The target is a bacterial metalloregulator, a transcription factor of the ArsR/SmtB family.

Target sequence: MIKQPRSDVGEEILLAAMANPRRLAILRVLRDGEISAGELGRKVTLSQSAASQHLSKLREAGLVDTRRDKQIVYYSFISPKAKEILRVLDDY

Starting nanobody, numbered sequentially along the chain: EVQLVESGGGLVQPGRSLTLSCAASGFSIEYSSSGWYRQAPGKQRELVAAIDGDDPNYADSVKGRFTISRDNAKNSIYLQMNSLRPEDTALYYCAAFDLRRAKQYWGQGTQVTVSS

Computed backbone of the complex, before any changes:
């Protein structure tokens, strides 16, 4: 019994989430550590609502995850595949 | 060298208008996410307006009164401030995130004072 891989669906979802210059910028900031949506917006010059919308798309695609510390939600970059894609883009 | 240089601040009466300008050098404003922040004395710096591509966003307190725009040929962004109120009194900062370098830059600020 061989599990049928859904690599095209998973890769398509990952690539679609990365195919936006603002979301790439967000991921590059997140490589340096976790951050709240408000502080992320300030670092990339986006409103908190715009940053949250982009972060939601990244989270839905499995690229970022959250943790709560009291009233603050922190986002972190969790996808090893997306990290390697960014590294390749930065190198070439 | 990267610079953001604000201009256009001043003292105006309530109900009047001002246009702030921010000229960028050393990077392309077209390939940036950029905007205006303000800080009143004793208060935290707050986003006033940002433009991300062609999509502007505004703080609720300025919607309908302020308009952000970008002129790629002049490598500049602008803030048109209409119907100014005393609570708009603040130091206004230009900020931009250069999408190519993944780096944020800030201007020095320009003072806007709205008073009778």

All structures and binding outcomes here come from computation rather than measurement.

## Round 1: A102L

What does A102L, a longer hydrophobic side chain in the binder's CDR3, do to binding?

Prediction: The swap is computed to be favorable. A102 only grazes target R28, whereas L102 rests against both A25 and R28 on a target helix. Some neighboring contacts rearrange, but the likely benefit is that leucine covers surface alanine cannot reach. This variant becomes the baseline, the best design so far and the one on which new swaps are made.

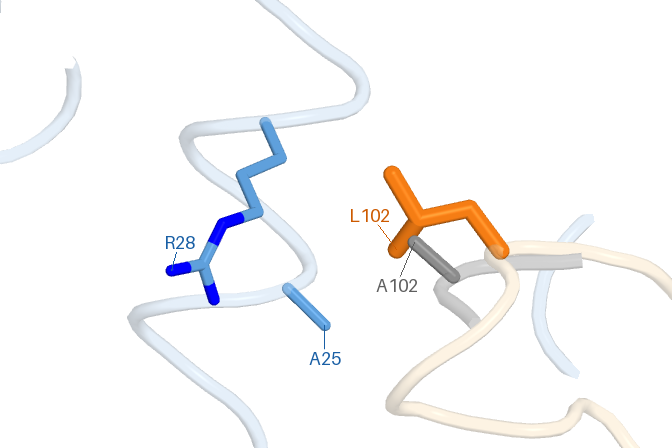
A102L beside target A25 and R28, with the old side chain in gray, the new one in orange and target residues in blue. Throughout, dashed lines are the polar contacts of just the one model drawn; the text follows the consensus of the predictions, so the two can differ.

## Round 2: D52R

How does reversing a charge in CDR2 with D52R work out?

Prediction: Predicted binding is far weaker. Binder D52 forms a salt bridge with target R22, hydrogen-bonds to target H54 and lies against target L46. With arginine there, the nanobody has no reliable placement, probably because a long, positive side chain now faces another arginine.

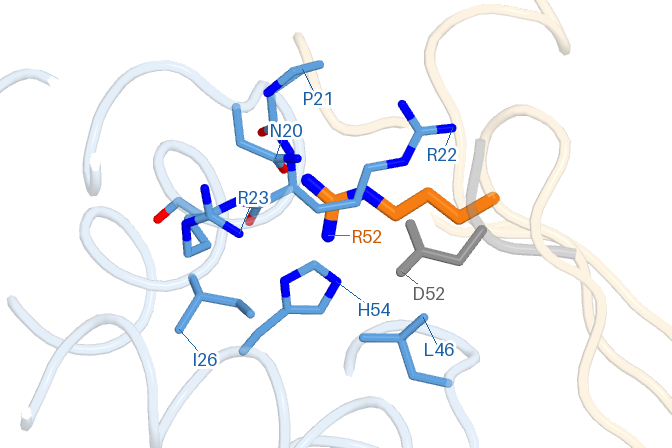
D52R overlaid on the baseline pose, near target R22, L46 and H54.

## Round 3: F97K

What happens when F97K exchanges an aromatic ring in CDR3 for lysine?

Prediction: The variant is a much poorer predicted binder. Binder F97 leans on target V44, and its backbone hydrogen-bonds to target T45. No convincing complex emerges with lysine, whose flexible, charged side chain is presumably a poor partner for valine.

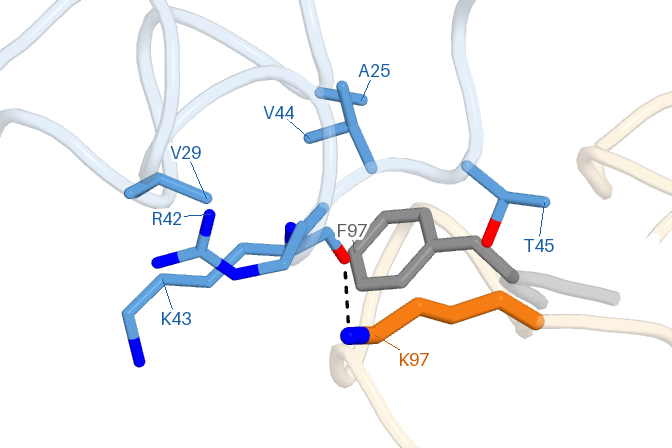
F97K with target residues including K43, V44 and T45.

## Round 4: A50Y

How does the binder respond to A50Y, which enlarges a CDR2 side chain?

Prediction: This swap is computed to be strongly unfavorable. The binder's A50 just brushes target T45, and the tyrosine variant cannot be placed with confidence. Light contact need not mean spare room, and the ring may simply not fit beside this target loop.

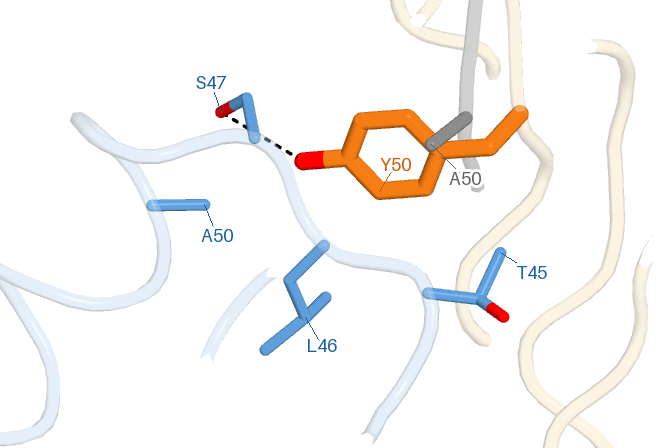
Binder A50Y beside target T45, L46, S47 and the target's own A50.

## Round 5: S32V+D52G+F97I

What comes of changing all three CDRs with S32V+D52G+F97I?

Prediction: The result is much weaker predicted binding. Binder position 32 loses its backbone hydrogen bond to target R22, G52 offers R22 a backbone bond in place of the salt bridge, and I97 touches target T45 instead of V44. The nanobody shifts, and its S33 lets go of target V44, T45 and L46. Any of the three swaps could contribute.

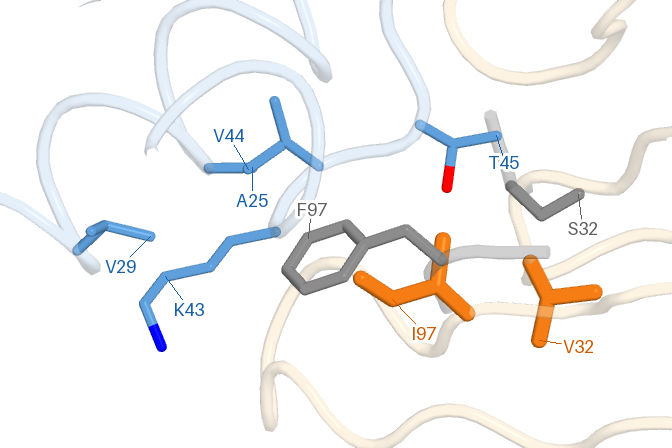
The F97I and S32V swaps, with target residues including K43, V44 and T45.

## Round 6: S34P+G53D+L102T

Where does S34P+G53D+L102T leave the design?

Prediction: Predicted binding is essentially unchanged, and the baseline stays. Binder D53 gains a salt bridge to target R22, which glycine scarcely reaches. Meanwhile T102 gives up leucine's packing against target A25 and R28, and P34, like serine, only skims target T45. The gain and loss may cancel, though neither is tested alone.

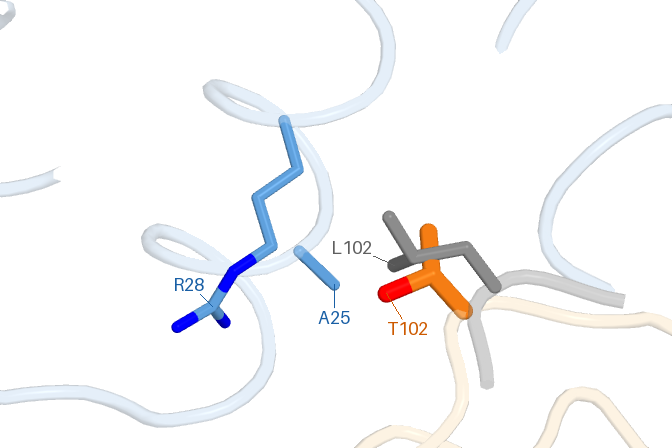
L102T next to target A25 and R28.

## Round 7: F97I

What does F97I do on its own?

Prediction: It makes a far poorer predicted binder. The baseline sets F97 against target V44, while the isoleucine variant finds no dependable binding position. Since lysine also fares badly here, the site seems to favor the ring's shape and reach, which hydrophobicity alone does not supply.

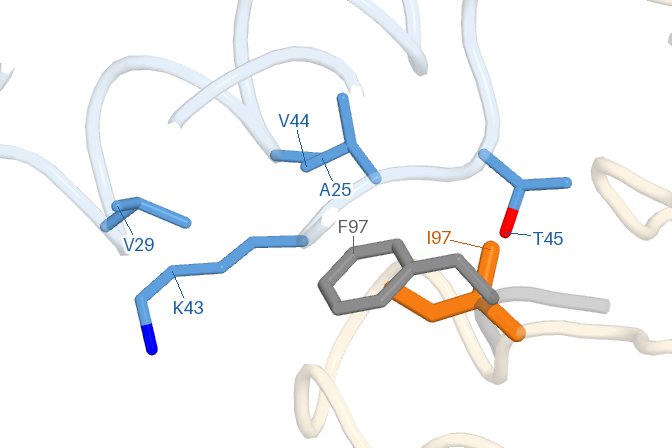
F97I among target A25, V29, K43, V44 and T45.

## Round 8: S33G

What is the effect of S33G, which removes a small polar side chain from CDR1?

Prediction: The computed effect is highly unfavorable. Binder S33 hydrogen-bonds to the backbone of target V44 and T45 and touches target L46. With glycine, the arrangement of the complex becomes uncertain. Losing the hydroxyl probably removes an anchor, and added backbone flexibility may also matter.

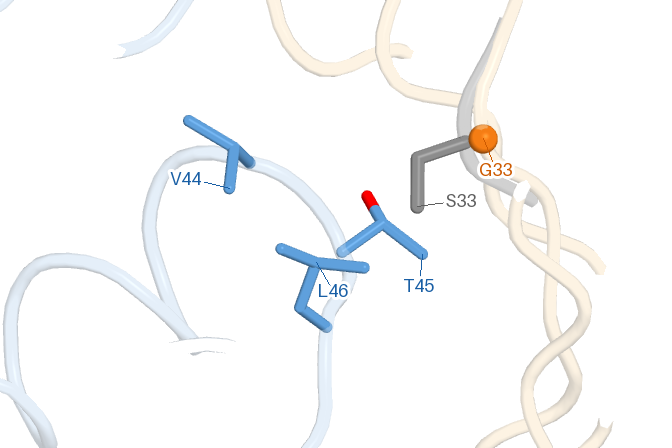
S33G overlaid on the baseline pose, beside target V44, T45 and L46.

## Round 9: S33V+D52E+L102I

How do the modest changes of shape in S33V+D52E+L102I add up?

Prediction: Together they leave predicted binding far weaker. In the baseline, S33 bonds to the target backbone, D52 pairs with target R22, and L102 covers target A25 and R28. The variant has no well-defined bound position. Valine lacks serine's hydroxyl, a plausible cause, but the other swaps may share the cost.

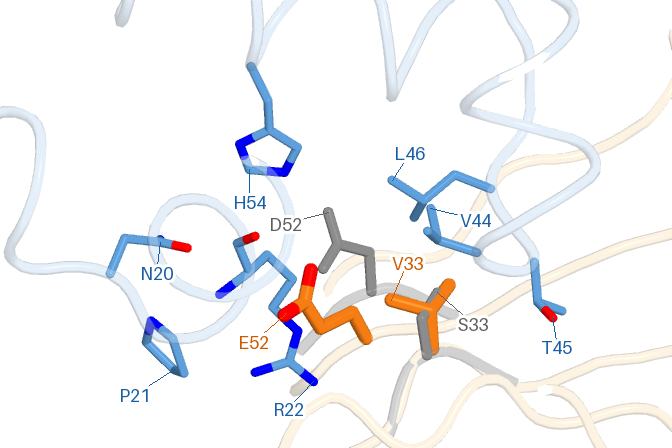
D52E and S33V overlaid on the baseline pose, near target R22, V44, T45 and H54.

## Round 10: S34Q+D55N+R100Y

What follows from S34Q+D55N+R100Y, with one swap in each CDR?

Prediction: This is a better predicted binder, and all three swaps join A102L in the baseline. Binder position 34 still only grazes target T45, while positions 55 and 100 have no lasting target contact before or after. Elsewhere, binder D52 trades packing against target R22 for packing against H54, keeping its salt bridge, and binder N57 loses a hydrogen bond to target S49. These contacts do not explain the gain.

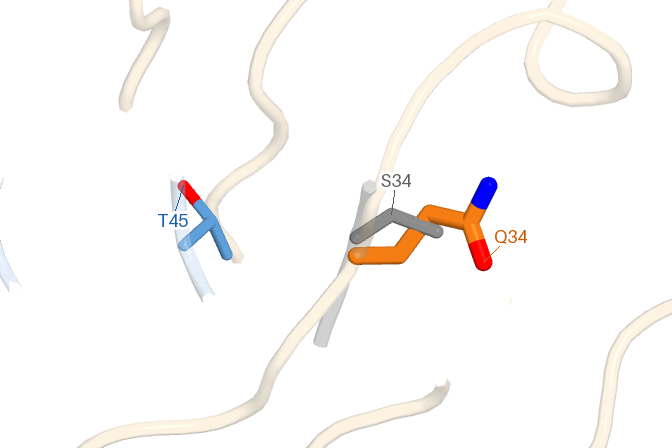
S34Q beside target T45.

## Round 11: S33Q+N57L+A96H

How does S33Q+N57L+A96H compare with the updated baseline?

Prediction: The combination is computed to be very unfavorable. All three binder positions face one target loop, with S33 bonding to its backbone, N57 bonding to its S47, and A96 lightly touching its T45. No trustworthy complex is found. Leucine's side chain cannot hydrogen-bond, and the other two replacements may crowd the loop.

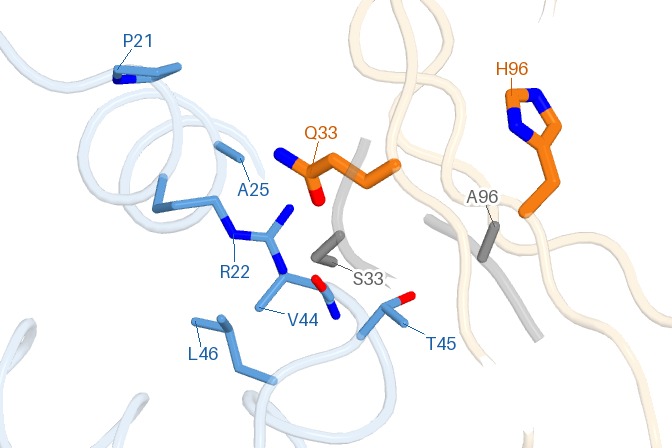
S33Q and A96H with target residues including R22, V44, T45 and L46.

## Round 12: S33D+G53D+F97I

What happens when S33D+G53D+F97I brings in two acids and an isoleucine?

Prediction: Binding is predicted to be much weaker. The swaps alter the binder's S33, which holds the target backbone, its G53, near target R22, and its F97, which now lies against target K43 and V44. The variant cannot be reliably positioned. F97I is already damaging alone in round 7, so this says little about either aspartate.

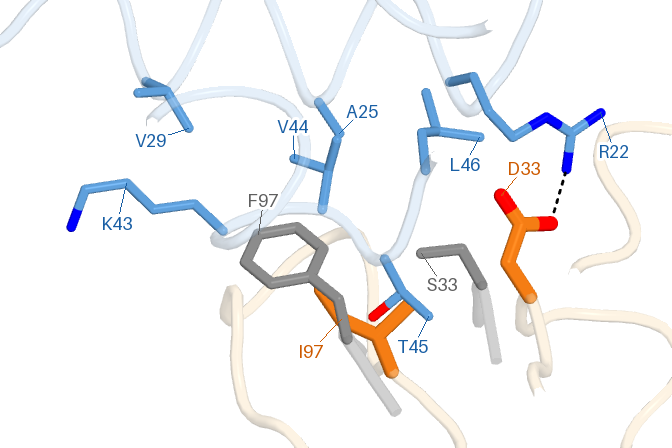
F97I and S33D with target residues including R22, K43, V44 and T45.

## Round 13: D52E

What if D52E alone lengthens the CDR2 acid while keeping its charge?

Prediction: The variant is a poorer predicted binder, though the drop is smaller than with D52R. Binder E52 keeps the salt bridge to target R22 and the hydrogen bond to target H54. However, packing against target A50 disappears, and binder S33 loses its bond to the backbone of target V44. Although binder N57 regains its bond to target S49, the extra length appears to disturb the local fit.

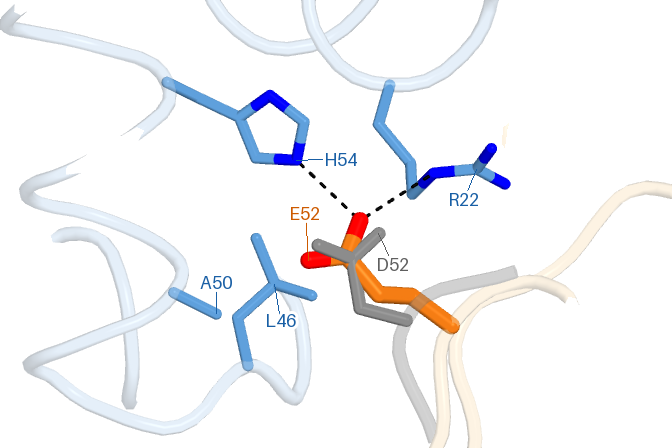
D52E among target R22, L46, A50 and H54.

## Round 14: S33P+N57R+L99I

How does the nanobody fare with S33P+N57R+L99I?

Prediction: Its predicted binding is far weaker. Before the swaps, binder S33 and N57 hydrogen-bond along the target stretch from V44 to S47, and binder L99 sits against target P21, R22 and A25. Afterward no clear binding mode remains. Proline removes a hydroxyl and constrains the backbone, which could matter, but its effect is not separated from the others.

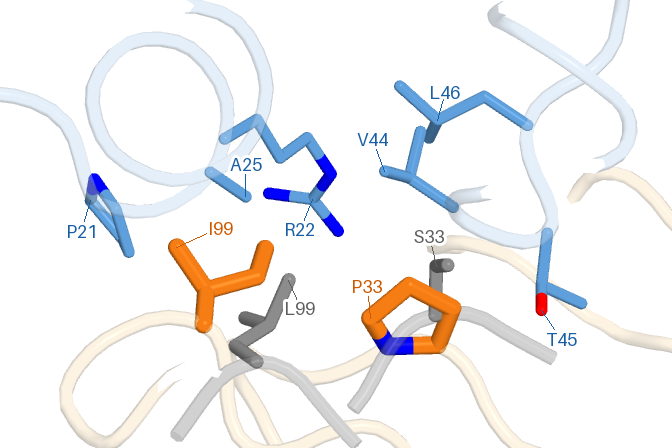
L99I and S33P with target P21, R22, A25, V44, T45 and L46.

## Round 15: D52H+N57Y+F97W

What do the larger, ring-bearing side chains of D52H+N57Y+F97W bring?

Prediction: They are computed to be sharply unfavorable as a set. They replace the binder's partners for target R22 and H54, for target S47, and for target K43 and V44, and the variant has no credible placement. Losing the negative charge and adding bulk at established contacts are both possible reasons.

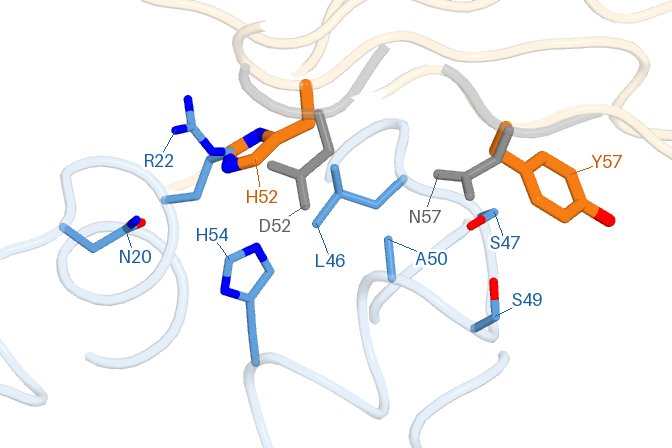
D52H and N57Y overlaid on the baseline pose, near target R22, S47 and H54.

## Round 16: Q104R

What changes when Q104R puts a positive charge in place of a CDR3 amide?

Prediction: The nanobody becomes a much poorer predicted binder. Its Q104 hydrogen-bonds to target T45 and to the backbone of target R42, whereas the arginine variant yields no settled complex. Glutamine can both donate and accept hydrogen bonds. Arginine's longer side chain only donates, and it may also be repelled by target R42 and K43.

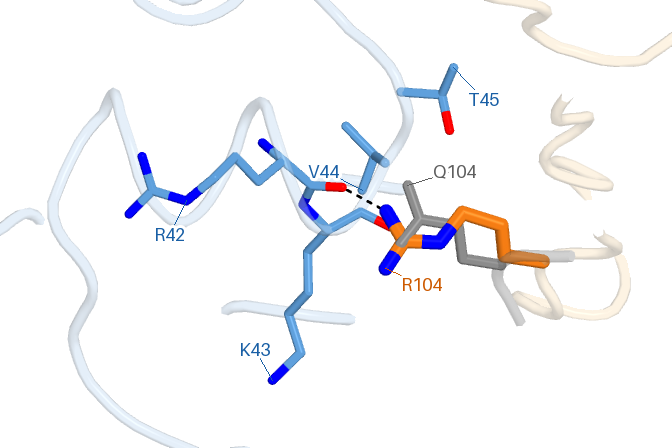
Q104R beside target R42, K43, V44 and T45.

## Round 17: S33F+G53Y+A96H

What results when S33F+G53Y+A96H turns three small residues into aromatic ones?

Prediction: Much weaker binding is predicted. Binder F33 lies against target P21 and R22 instead of bonding to the target backbone, and neither Y53 nor H96 holds a contact. Binder Y37 and L47 pick up contacts with target T45, but D52 loses its hold on target L46 and H54. The added bulk seems to displace interactions worth more than those it creates.

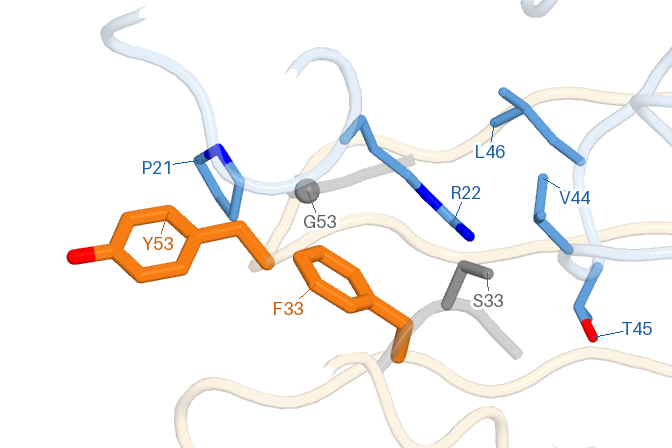
S33F and G53Y with target P21, R22, V44, T45 and L46.

## Round 18: S33N

How does S33N, exchanging the CDR1 hydroxyl for a short amide, turn out?

Prediction: Predicted binding is stronger, and S33N enters the baseline. Binder N33 keeps the hydrogen bond to the backbone of target V44 and the contact with L46, and adds a hydrogen bond to target R22. It rests against target T45 rather than bonding to it, while binder L99 loses contact with target A25. Asparagine appears able to link two parts of the target while preserving much of the anchoring that glycine removes.

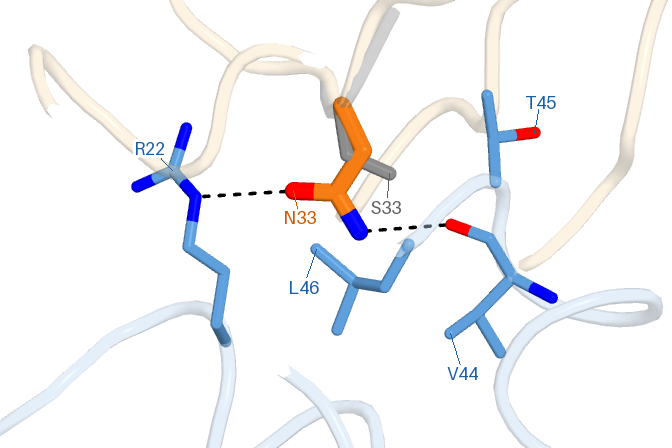
S33N among target R22, V44, T45 and L46.

## Round 19: N33D+G35H+F97M

What does N33D+G35H+F97M do to this baseline?

Prediction: The trio is computed to be strongly unfavorable. Aspartate lacks the donor group of binder N33, histidine adds bulk where G35 just reaches target T45, and methionine replaces the ring against target V44. The variant's position on the target is unresolved, and no single swap can be blamed.

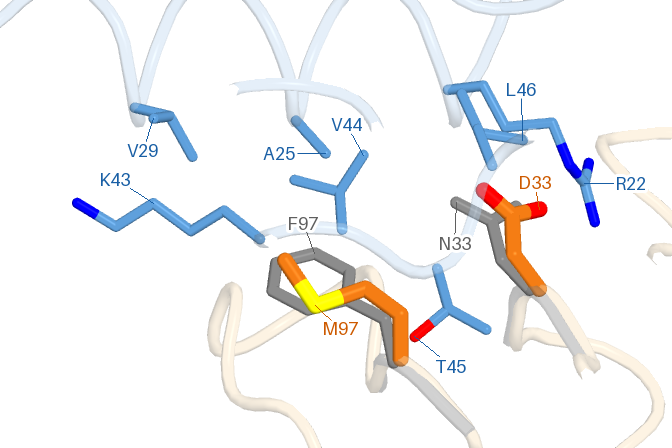
N33D and F97M overlaid on the baseline pose, near target R22, V44, T45 and L46.

## The resulting design

The best design overall is the one from round 18. It carries S33N+S34Q+D55N+R100Y+A102L and is a far better predicted binder than the starting nanobody.

Final sequence: EVQLVESGGGLVQPGRSLTLSCAASGFSIEYSNQGWYRQAPGKQRELVAAIDGDNPNYADSVKGRFTISRDNAKNSIYLQMNSLRPEDTALYYCAAFDLYRLKQYWGQGTQVTVSS

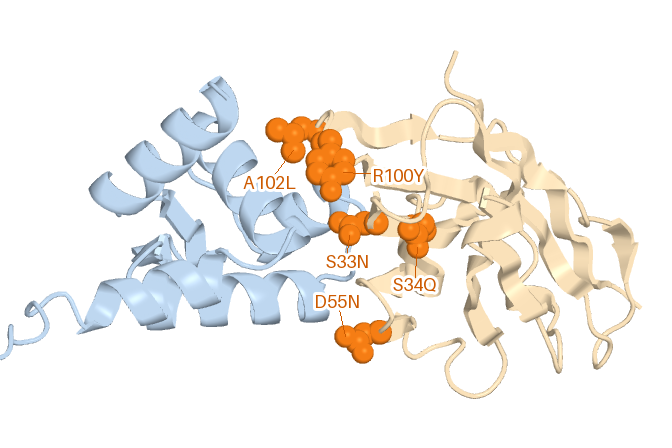
The whole final complex, with the target in pale blue, the binder in pale orange and the side chains that differ from the start as orange spheres.

## What does this target want from a binder?

The predictions favor closely fitted polar side chains facing target R22 and the target stretch from R42 to S47. At binder position 33, asparagine does best, reaching both R22 and the backbone of V44, with serine next. At position 52, aspartate pairs with target R22 and H54, and even glutamate is a step down. Binder Q104 bonds to target R42 and T45. Binder N57 bonds to target S47, though it is never swapped alone.

Around these, the predictions favor hydrophobic side chains of particular shapes: phenylalanine at binder position 97 against target V44, and leucine at 102 against target A25 and R28. Binder L47 and L99 add packing against target S47 and R22, respectively. S34Q+D55N+R100Y is computed to help as a group, for no evident reason.

The single swaps argue against a positive charge at binder positions 52, 97 or 104, glycine at 33, isoleucine at 97 and tyrosine at 50. Adding several bulky residues along the contact surface at once is also predicted to weaken binding greatly.